The target is a DUF6883 domain-containing protein from the Terrabacteria group, and the sequence used here may be just one domain of it.

Target sequence: MNAPARLEFPIAKAQYLFSSAAEAGVGGDKQKFWREVMGFESPEAIRDAIIAQISLELLQPVGQNDYGERYQAIILVTGRSGVSWQIRTGWIVLFGEDIARFVTAFPQRFGRQQ

Starting minibinder, 63 residues: MTLTEKLIADFREFVKELRAAGKWNPKDESLQELAFRFDEARGVSTFDIPEFEEFVEEYAKEV

Predicted starting complex, target first:
Amino acid sequence: MNAPARLEFPIAKAQYLFSSAAEAGVGGDKQKFWREVMGFESPEAIRDAIIAQISLELLQPVGQNDYGERYQAIILVTGRSGVSWQIRTGWIVLFGEDIARFVTAFPQRFGRQQ
Amino acid sequence: MTLTEKLIADFREFVKELRAAGKWNPKDESLQELAFRFDEARGVSTFDIPEFEEFVEEYAKEV
Repeated sequence: MNAPARLEFPIAKAQYLFSSAAEAGVGGDKQKFWREVMGFESPEAIRDAIIAQISLELLQPVGQNDYGERYQAIILVTGRSGVSWQIRTGWIVLFGEDIARFVTAFPQRFGRQQ
Repeated sequence: MTLTEKLIADFREFVKELRAAGKWNPKDESLQELAFRFDEARGVSTFDIPEFEEFVEEYAKEV
């Protein structure tokens, strides 16, 4: 079993976090959390903030599903608002690949740091 | 069956189930937007897979 060799985070995934009304659990819907609570002003800003804190060494395996090996990393992200939050990021390495592909990210319950 | 063919088949079933349950309406949310929900629910990423992207474009004409 080999650790993934690189990360991929499509900008479309960041656009979804930035614009979606889907439930986030904490802070209301996804767009409310990322735009209003954290103060991110673009999808690119969300992706850049996550990428700045993530590394291959932080990825922890959490088991397989029908498509590949699942990984997660919990990172501390500071938004433009100055609010910091512990963010759980989810990744998948599809069977036959060595790329950890971003699945989603969401605030941990009780993860607010300031 | 390739992994991509499995993703396509699984996504079709996801769409059918949500529509039948009244949990998805194509007038309110595109298939592309629904693919994000599928990815989260299944712990996968369907993005940057050309065959899947082509499938979604064609499937959108059916729904």

The site spans the target's helices (A12, K13, Y16, K30), strands (E8, N65, L94, R101 to T104) and loops (P10, D66, Y67). The binder meets it with its first two helices and the loop after the second. All structures and outcomes here are computed, so each change in binding is a prediction rather than a measurement. Every variant is made from, and compared with, the best design so far: the working design.

Is V56L likely to harm binding?

Prediction: No, it likely helps. Position 56 lies in the binder's third helix, where neither valine nor leucine keeps a steady contact with the target, so the contacts don't explain the gain. Leucine generally suits helices better and may steady the fold. V56L joins the working design.

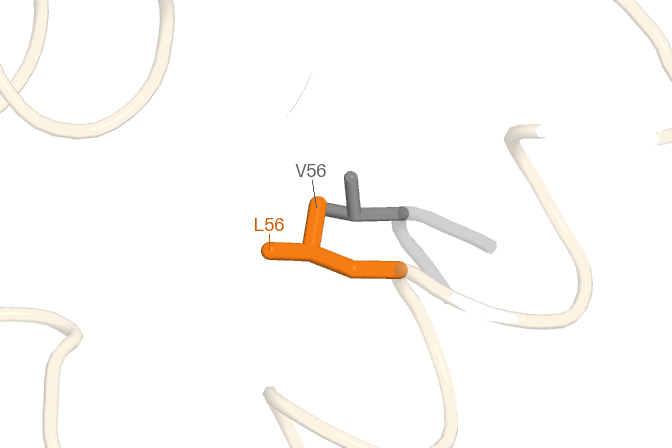
V56L, with the old side chain gray and the new one orange; target residues, blue in these close-ups, are too distant to appear here. Here and below, any dashes link polar atoms that lie close in one sampled model; some don't hold up in repeat predictions, and the text doesn't count them.

Which way does binding move with D48Y?

Prediction: Downward; modelled binding deteriorates. In the binder's loop, D48 rests against target P10, close to the like charge of target E8. Tyrosine removes that repulsion and lies against both, while binder F47 gains a backbone hydrogen bond to target R101. These changes look favorable and leave the loss unexplained. D48 stays.

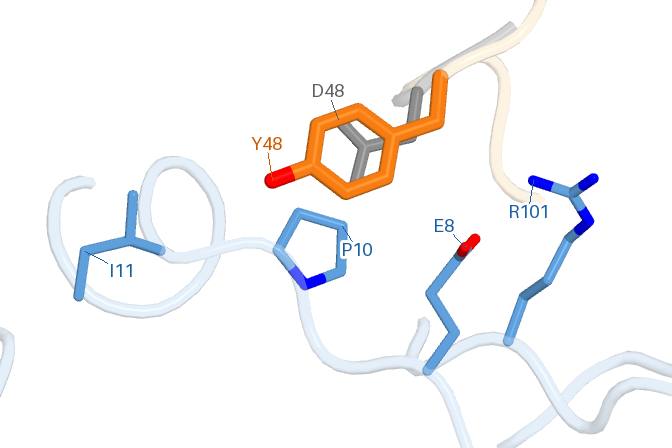
D48Y with target E8, P10, I11 and R101.

Is the E40D variant a tighter or a looser binder than the working design?

Prediction: Far looser, as computed. From the binder's second helix, E40 forms a salt bridge with target K30 and a hydrogen bond to target T104. With aspartate, the binder cannot be placed confidently. The charge is the same but the side chain is one carbon shorter, which suggests that reach matters.

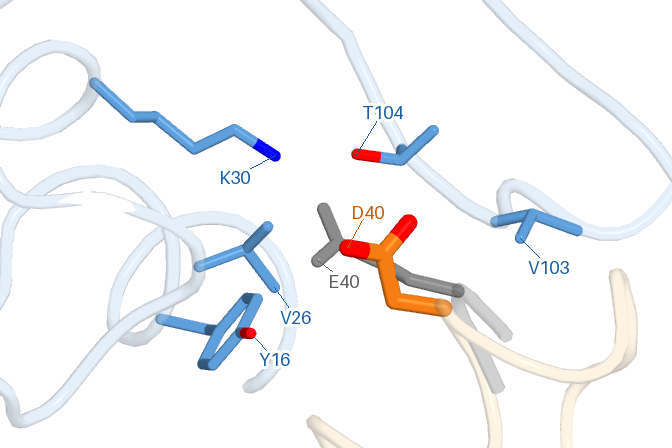
E40D with target Y16, K30 and T104.

In which direction does L3V push binding?

Prediction: Nowhere much; expected binding stays put. L3, in the binder's first helix, sits against target Y67 and L94. The smaller valine keeps both and also touches target F95, to no clear benefit. The working design keeps leucine.

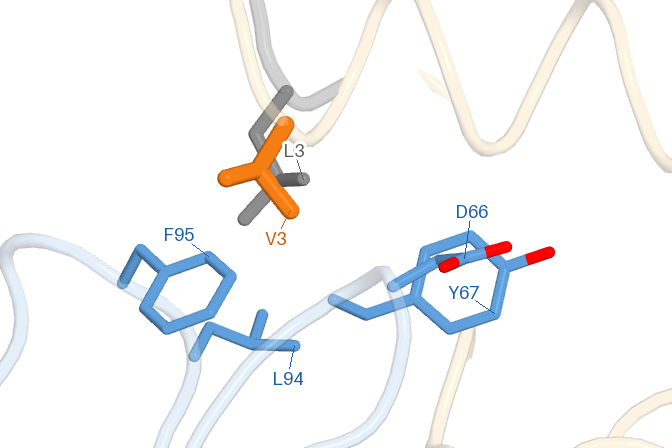
L3V beside target Y67, L94 and F95.

Does the binder attach better after L3I?

Prediction: No, it is expected to attach about as before. Isoleucine meets target Y67 and L94 just as leucine does, so this patch seems to accept modest aliphatic side chains however they branch. The mutation is not carried forward.

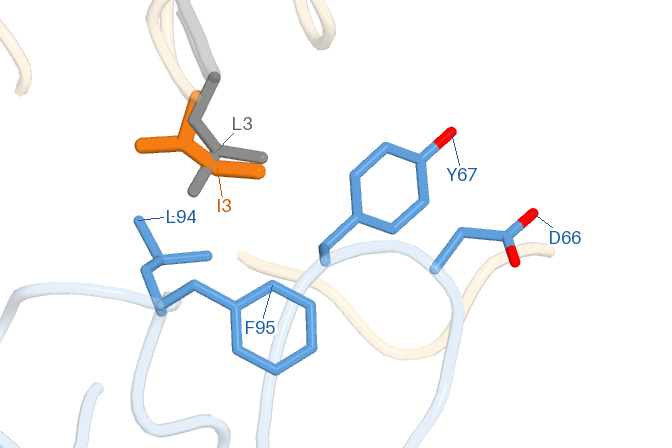
L3I beside target Y67, L94 and F95.

Is L3W likely to hurt binding?

Prediction: Yes, likely by a lot. Tryptophan still touches target L94 but loses target Y67, which leucine, valine and isoleucine all reach. Its double ring may be too bulky to settle against both.

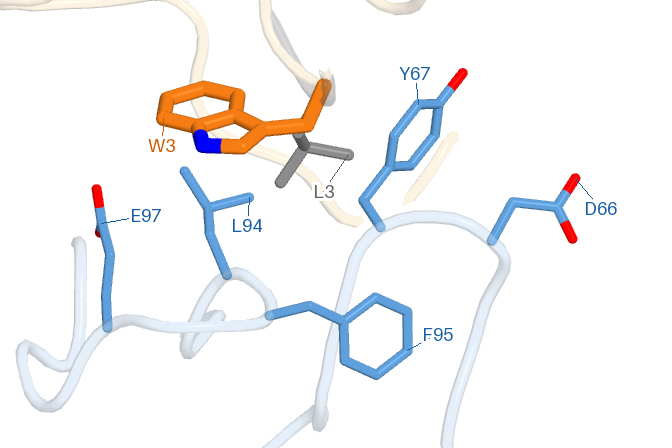
L3W with target Y67, L94, F95 and E97.

What is the direction of any change in binding with D10T?

Prediction: Steeply downward in the model. D10, on the binder's first helix, lies against target Y67 and hydrogen-bonds to it. The threonine variant has no reliable placement on the target. A carboxylate is a good acceptor for a tyrosine hydroxyl, and a short, neutral side chain is probably a poor substitute.

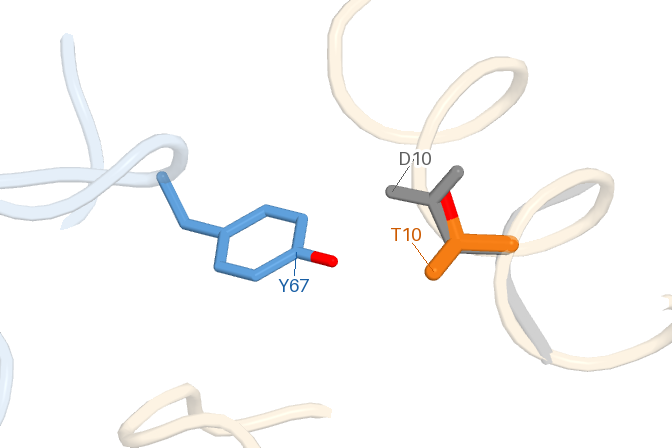
D10T overlaid on the earlier design's pose, with target Y67.

Does F47Q make a tighter or a looser binder?

Prediction: Tighter, as modelled. In the binder's loop, F47 leans on target P10, A12 and K13. Glutamine keeps P10 and K13 and gives up A12. That alone doesn't explain an improvement, though a flexible polar side chain may be more comfortable than an aromatic ring beside a charged lysine. The working design becomes V56L+F47Q.

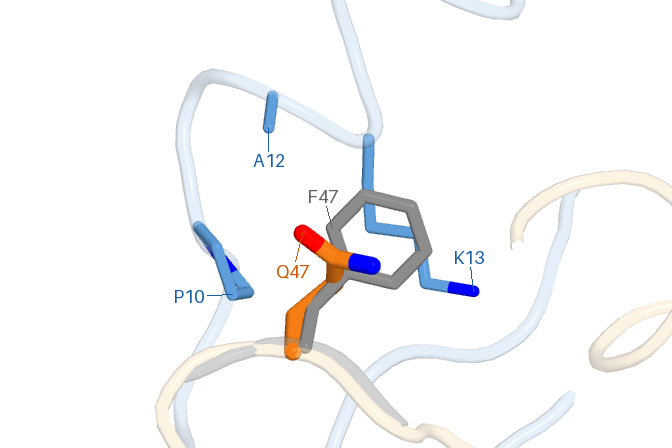
F47Q with target P10, A12 and K13.

Which way does V44F push binding?

Prediction: Sharply downward, by computation. V44 sits in the same binder loop and nestles against target Y67. With phenylalanine, the binder's position becomes uncertain. Perhaps the space beside the tyrosine fits a small hydrophobic group but not a ring. Valine stays.

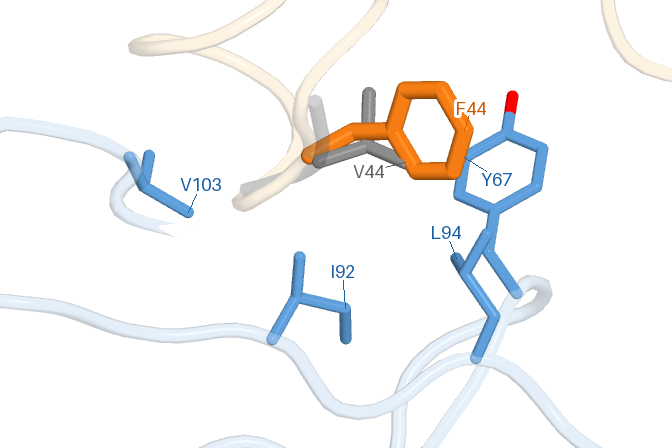
V44F among target Y67, I92, L94 and V103.

After E40Y, does the binder hold the target better?

Prediction: No, its expected hold is much weaker. Tyrosine still touches target T104, but the hydrogen bond to it and the salt bridge with target K30 are gone. Elsewhere, binder R42 comes against target Y67, and binder D48 is no longer close to target E8. Neither seems to make up for the missing polar contacts.

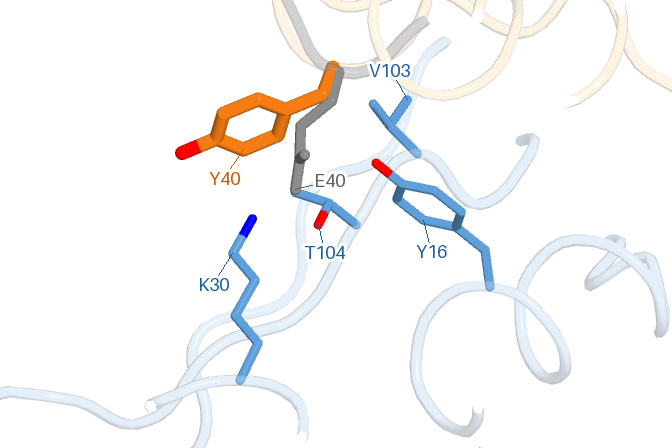
E40Y with target Y16, K30, V103 and T104.

Is K6F likely to be harmful to binding?

Prediction: Yes, likely very harmful. K6, in the binder's first helix, lies along target D66 and Y67, whereas the phenylalanine variant yields no trustworthy arrangement of the complex. Lysine can offer a hydrocarbon stem to the tyrosine and a positive tip near the aspartate, and losing that combination may be the cost.

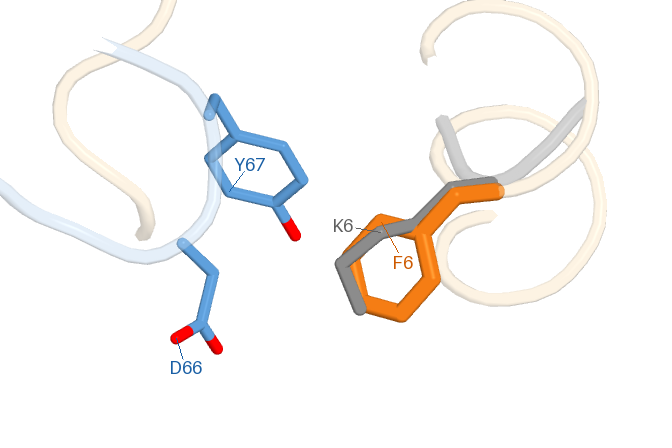
K6F overlaid on the earlier design's pose, with target D66 and Y67.

For the F36M variant, which way does binding change?

Prediction: Upward; computed binding improves. In the working design, F36 on the second helix touches target A12 and Y16. Methionine keeps both and adds target K13, while binder S45 comes to rest on target R101. A flexible hydrophobic chain may follow this helical surface better than a rigid ring. The working design becomes V56L+F47Q+F36M.

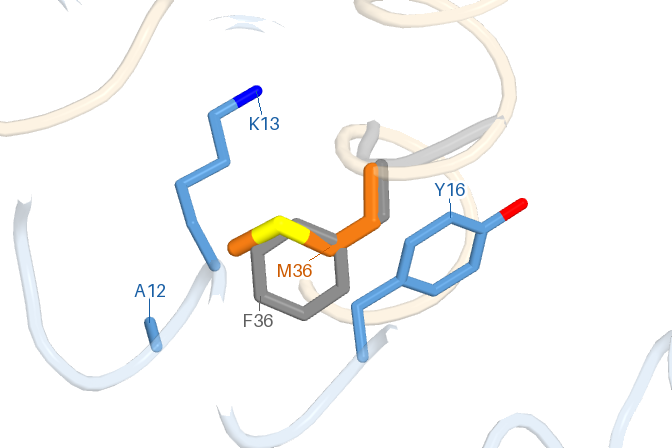
F36M with target A12, K13 and Y16.

Compared with the working design, is E29M tighter or looser?

Prediction: Looser, in the model. E29, in a binder loop, only grazes target A22, and methionine just brushes target E23, A24 and V26. Binder L18 also meets target V26, and binder R37 gains hydrogen bonds to the backbone of target A21 and V26. These added contacts don't account for the decline. E29 stays.

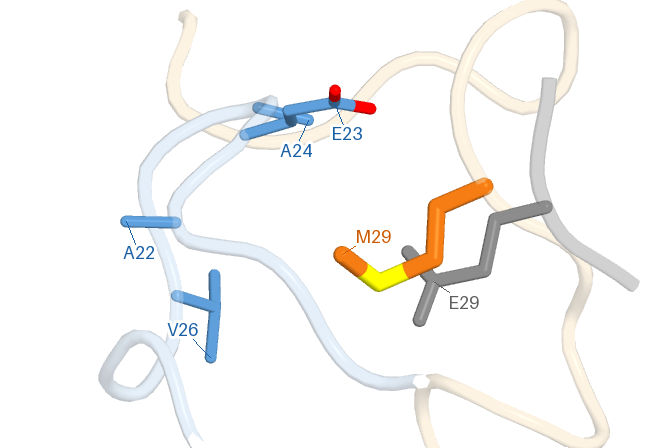
E29M near target A22, E23, A24 and V26.

With F36M now in place, where does K6F push binding?

Prediction: Far downward, as computed. This time the ring is placed against target D66 and Y67, the same partners lysine has. Binder R42 gains contact with target Y67 and binder S45 hydrogen-bonds to the backbone of target F102, while binder R37 loses target Y16. Touching the same residues is apparently not enough, which fits a role for lysine's charge or flexibility.

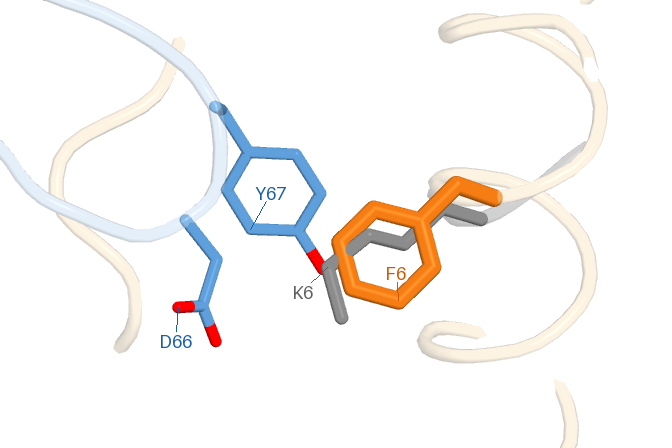
K6F beside target D66 and Y67.

Does D10S help the binder attach?

Prediction: No, it is expected to attach far less well. Aspartate's hydrogen bond and packing with target Y67 give way to a complex that cannot be modelled with confidence. Serine lacks threonine's branch yet also fares badly, pointing to the lost carboxylate more than to crowding.

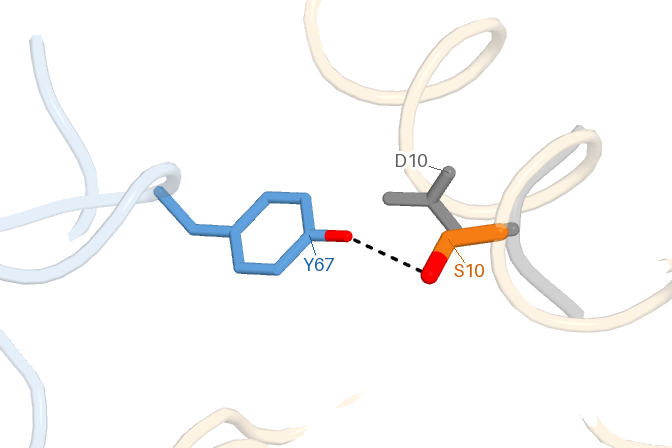
D10S with target Y67.

Is D39Y likely to damage binding?

Prediction: Yes, likely severely. D39, on the binder's second helix, rests against target K13 and forms a salt bridge with it. The tyrosine variant finds no dependable position. A large neutral ring cannot replace the charge pairing, and its bulk may add to the problem.

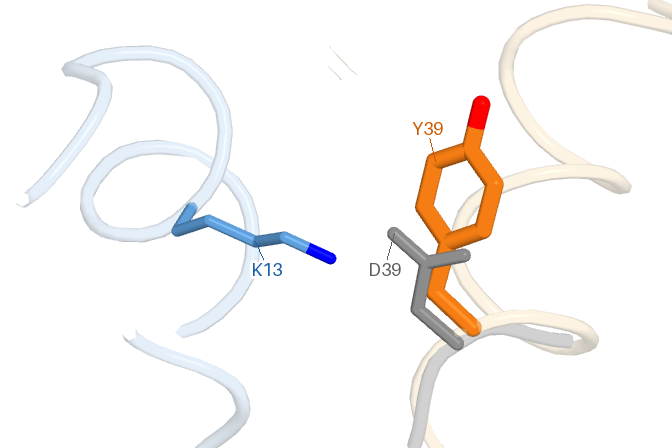
D39Y with target K13.

In what direction, if any, does binding shift with K6W?

Prediction: Downward; modelled binding deteriorates greatly. Lysine lies against target D66 and Y67, but with tryptophan it is unclear where the binder sits. As with phenylalanine, a rigid, uncharged aromatic seems a poor match beside the target's aspartate.

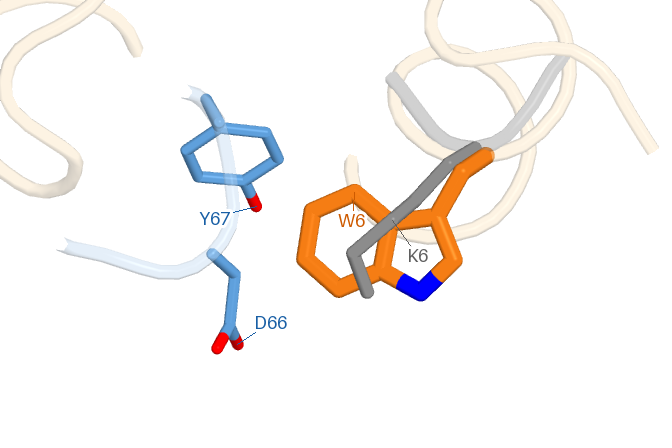
K6W overlaid on the earlier design's pose, with target D66 and Y67.

Is the E40W variant a tighter or a looser binder?

Prediction: Much looser, as modelled. In the working design, E40 hydrogen-bonds to target Y16 and T104 and pairs with target K30, despite the like charge of target E23 nearby. Tryptophan presses against target K30, T104 and F106 but makes none of those polar bonds, and binder R37 loses target Y16. Bulk appears unable to stand in for a well-placed carboxylate.

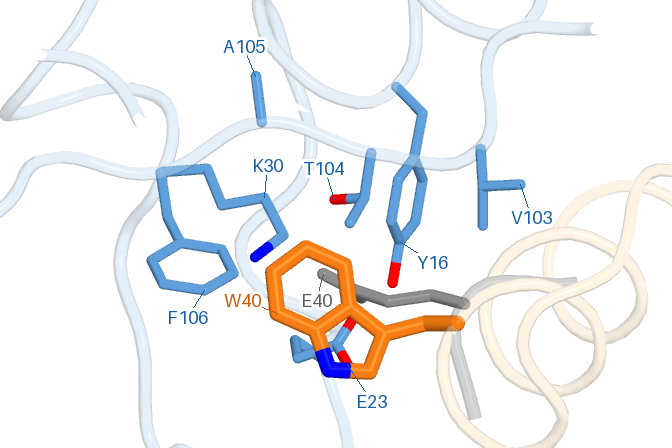
E40W with target Y16, E23, K30, T104 and F106.

The best design overall is V56L+F47Q+F36M. It is predicted to bind far better than the start, and its interface is modelled with confidence.

Final sequence: MTLTEKLIADFREFVKELRAAGKWNPKDESLQELAMRFDEARGVSTQDIPEFEEFLEEYAKEV

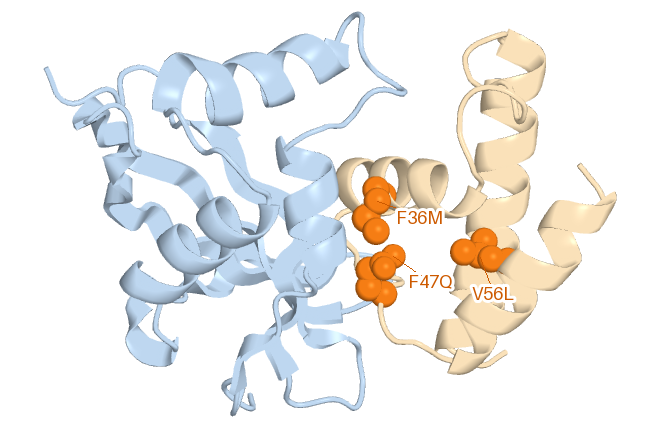
The whole final complex, with the target pale blue, the binder pale orange and the side chains changed by V56L+F47Q+F36M as orange spheres.

So what does this target want from a binder? The predictions favor well-placed acidic side chains: binder D10 for target Y67, binder D39 for target K13, and binder E40 for target K30, Y16 and T104. Every replacement tried at these positions is computed to be far worse, even aspartate at 40, so length seems to count along with charge.

Around target Y67, they favor a modest aliphatic residue at binder position 3, lysine at 6 and a compact valine at 44. Binder L7 also touches that tyrosine, and binder R42 and G43 make backbone hydrogen bonds to target N65, though no variant tests these positions. Near target K13, methionine at binder position 36 and glutamine at 47 each do better than phenylalanine. Away from the interface, leucine is preferred to valine at binder position 56.

The predictions argue against the aromatics tried at binder positions 3, 6, 39, 40, 44 and 48, small hydroxyl residues at 10, and methionine at 29. Several of those variants gain contacts and still lose predicted affinity, so the better guide here is whether a side chain's charge, reach and size suit the target residues it faces.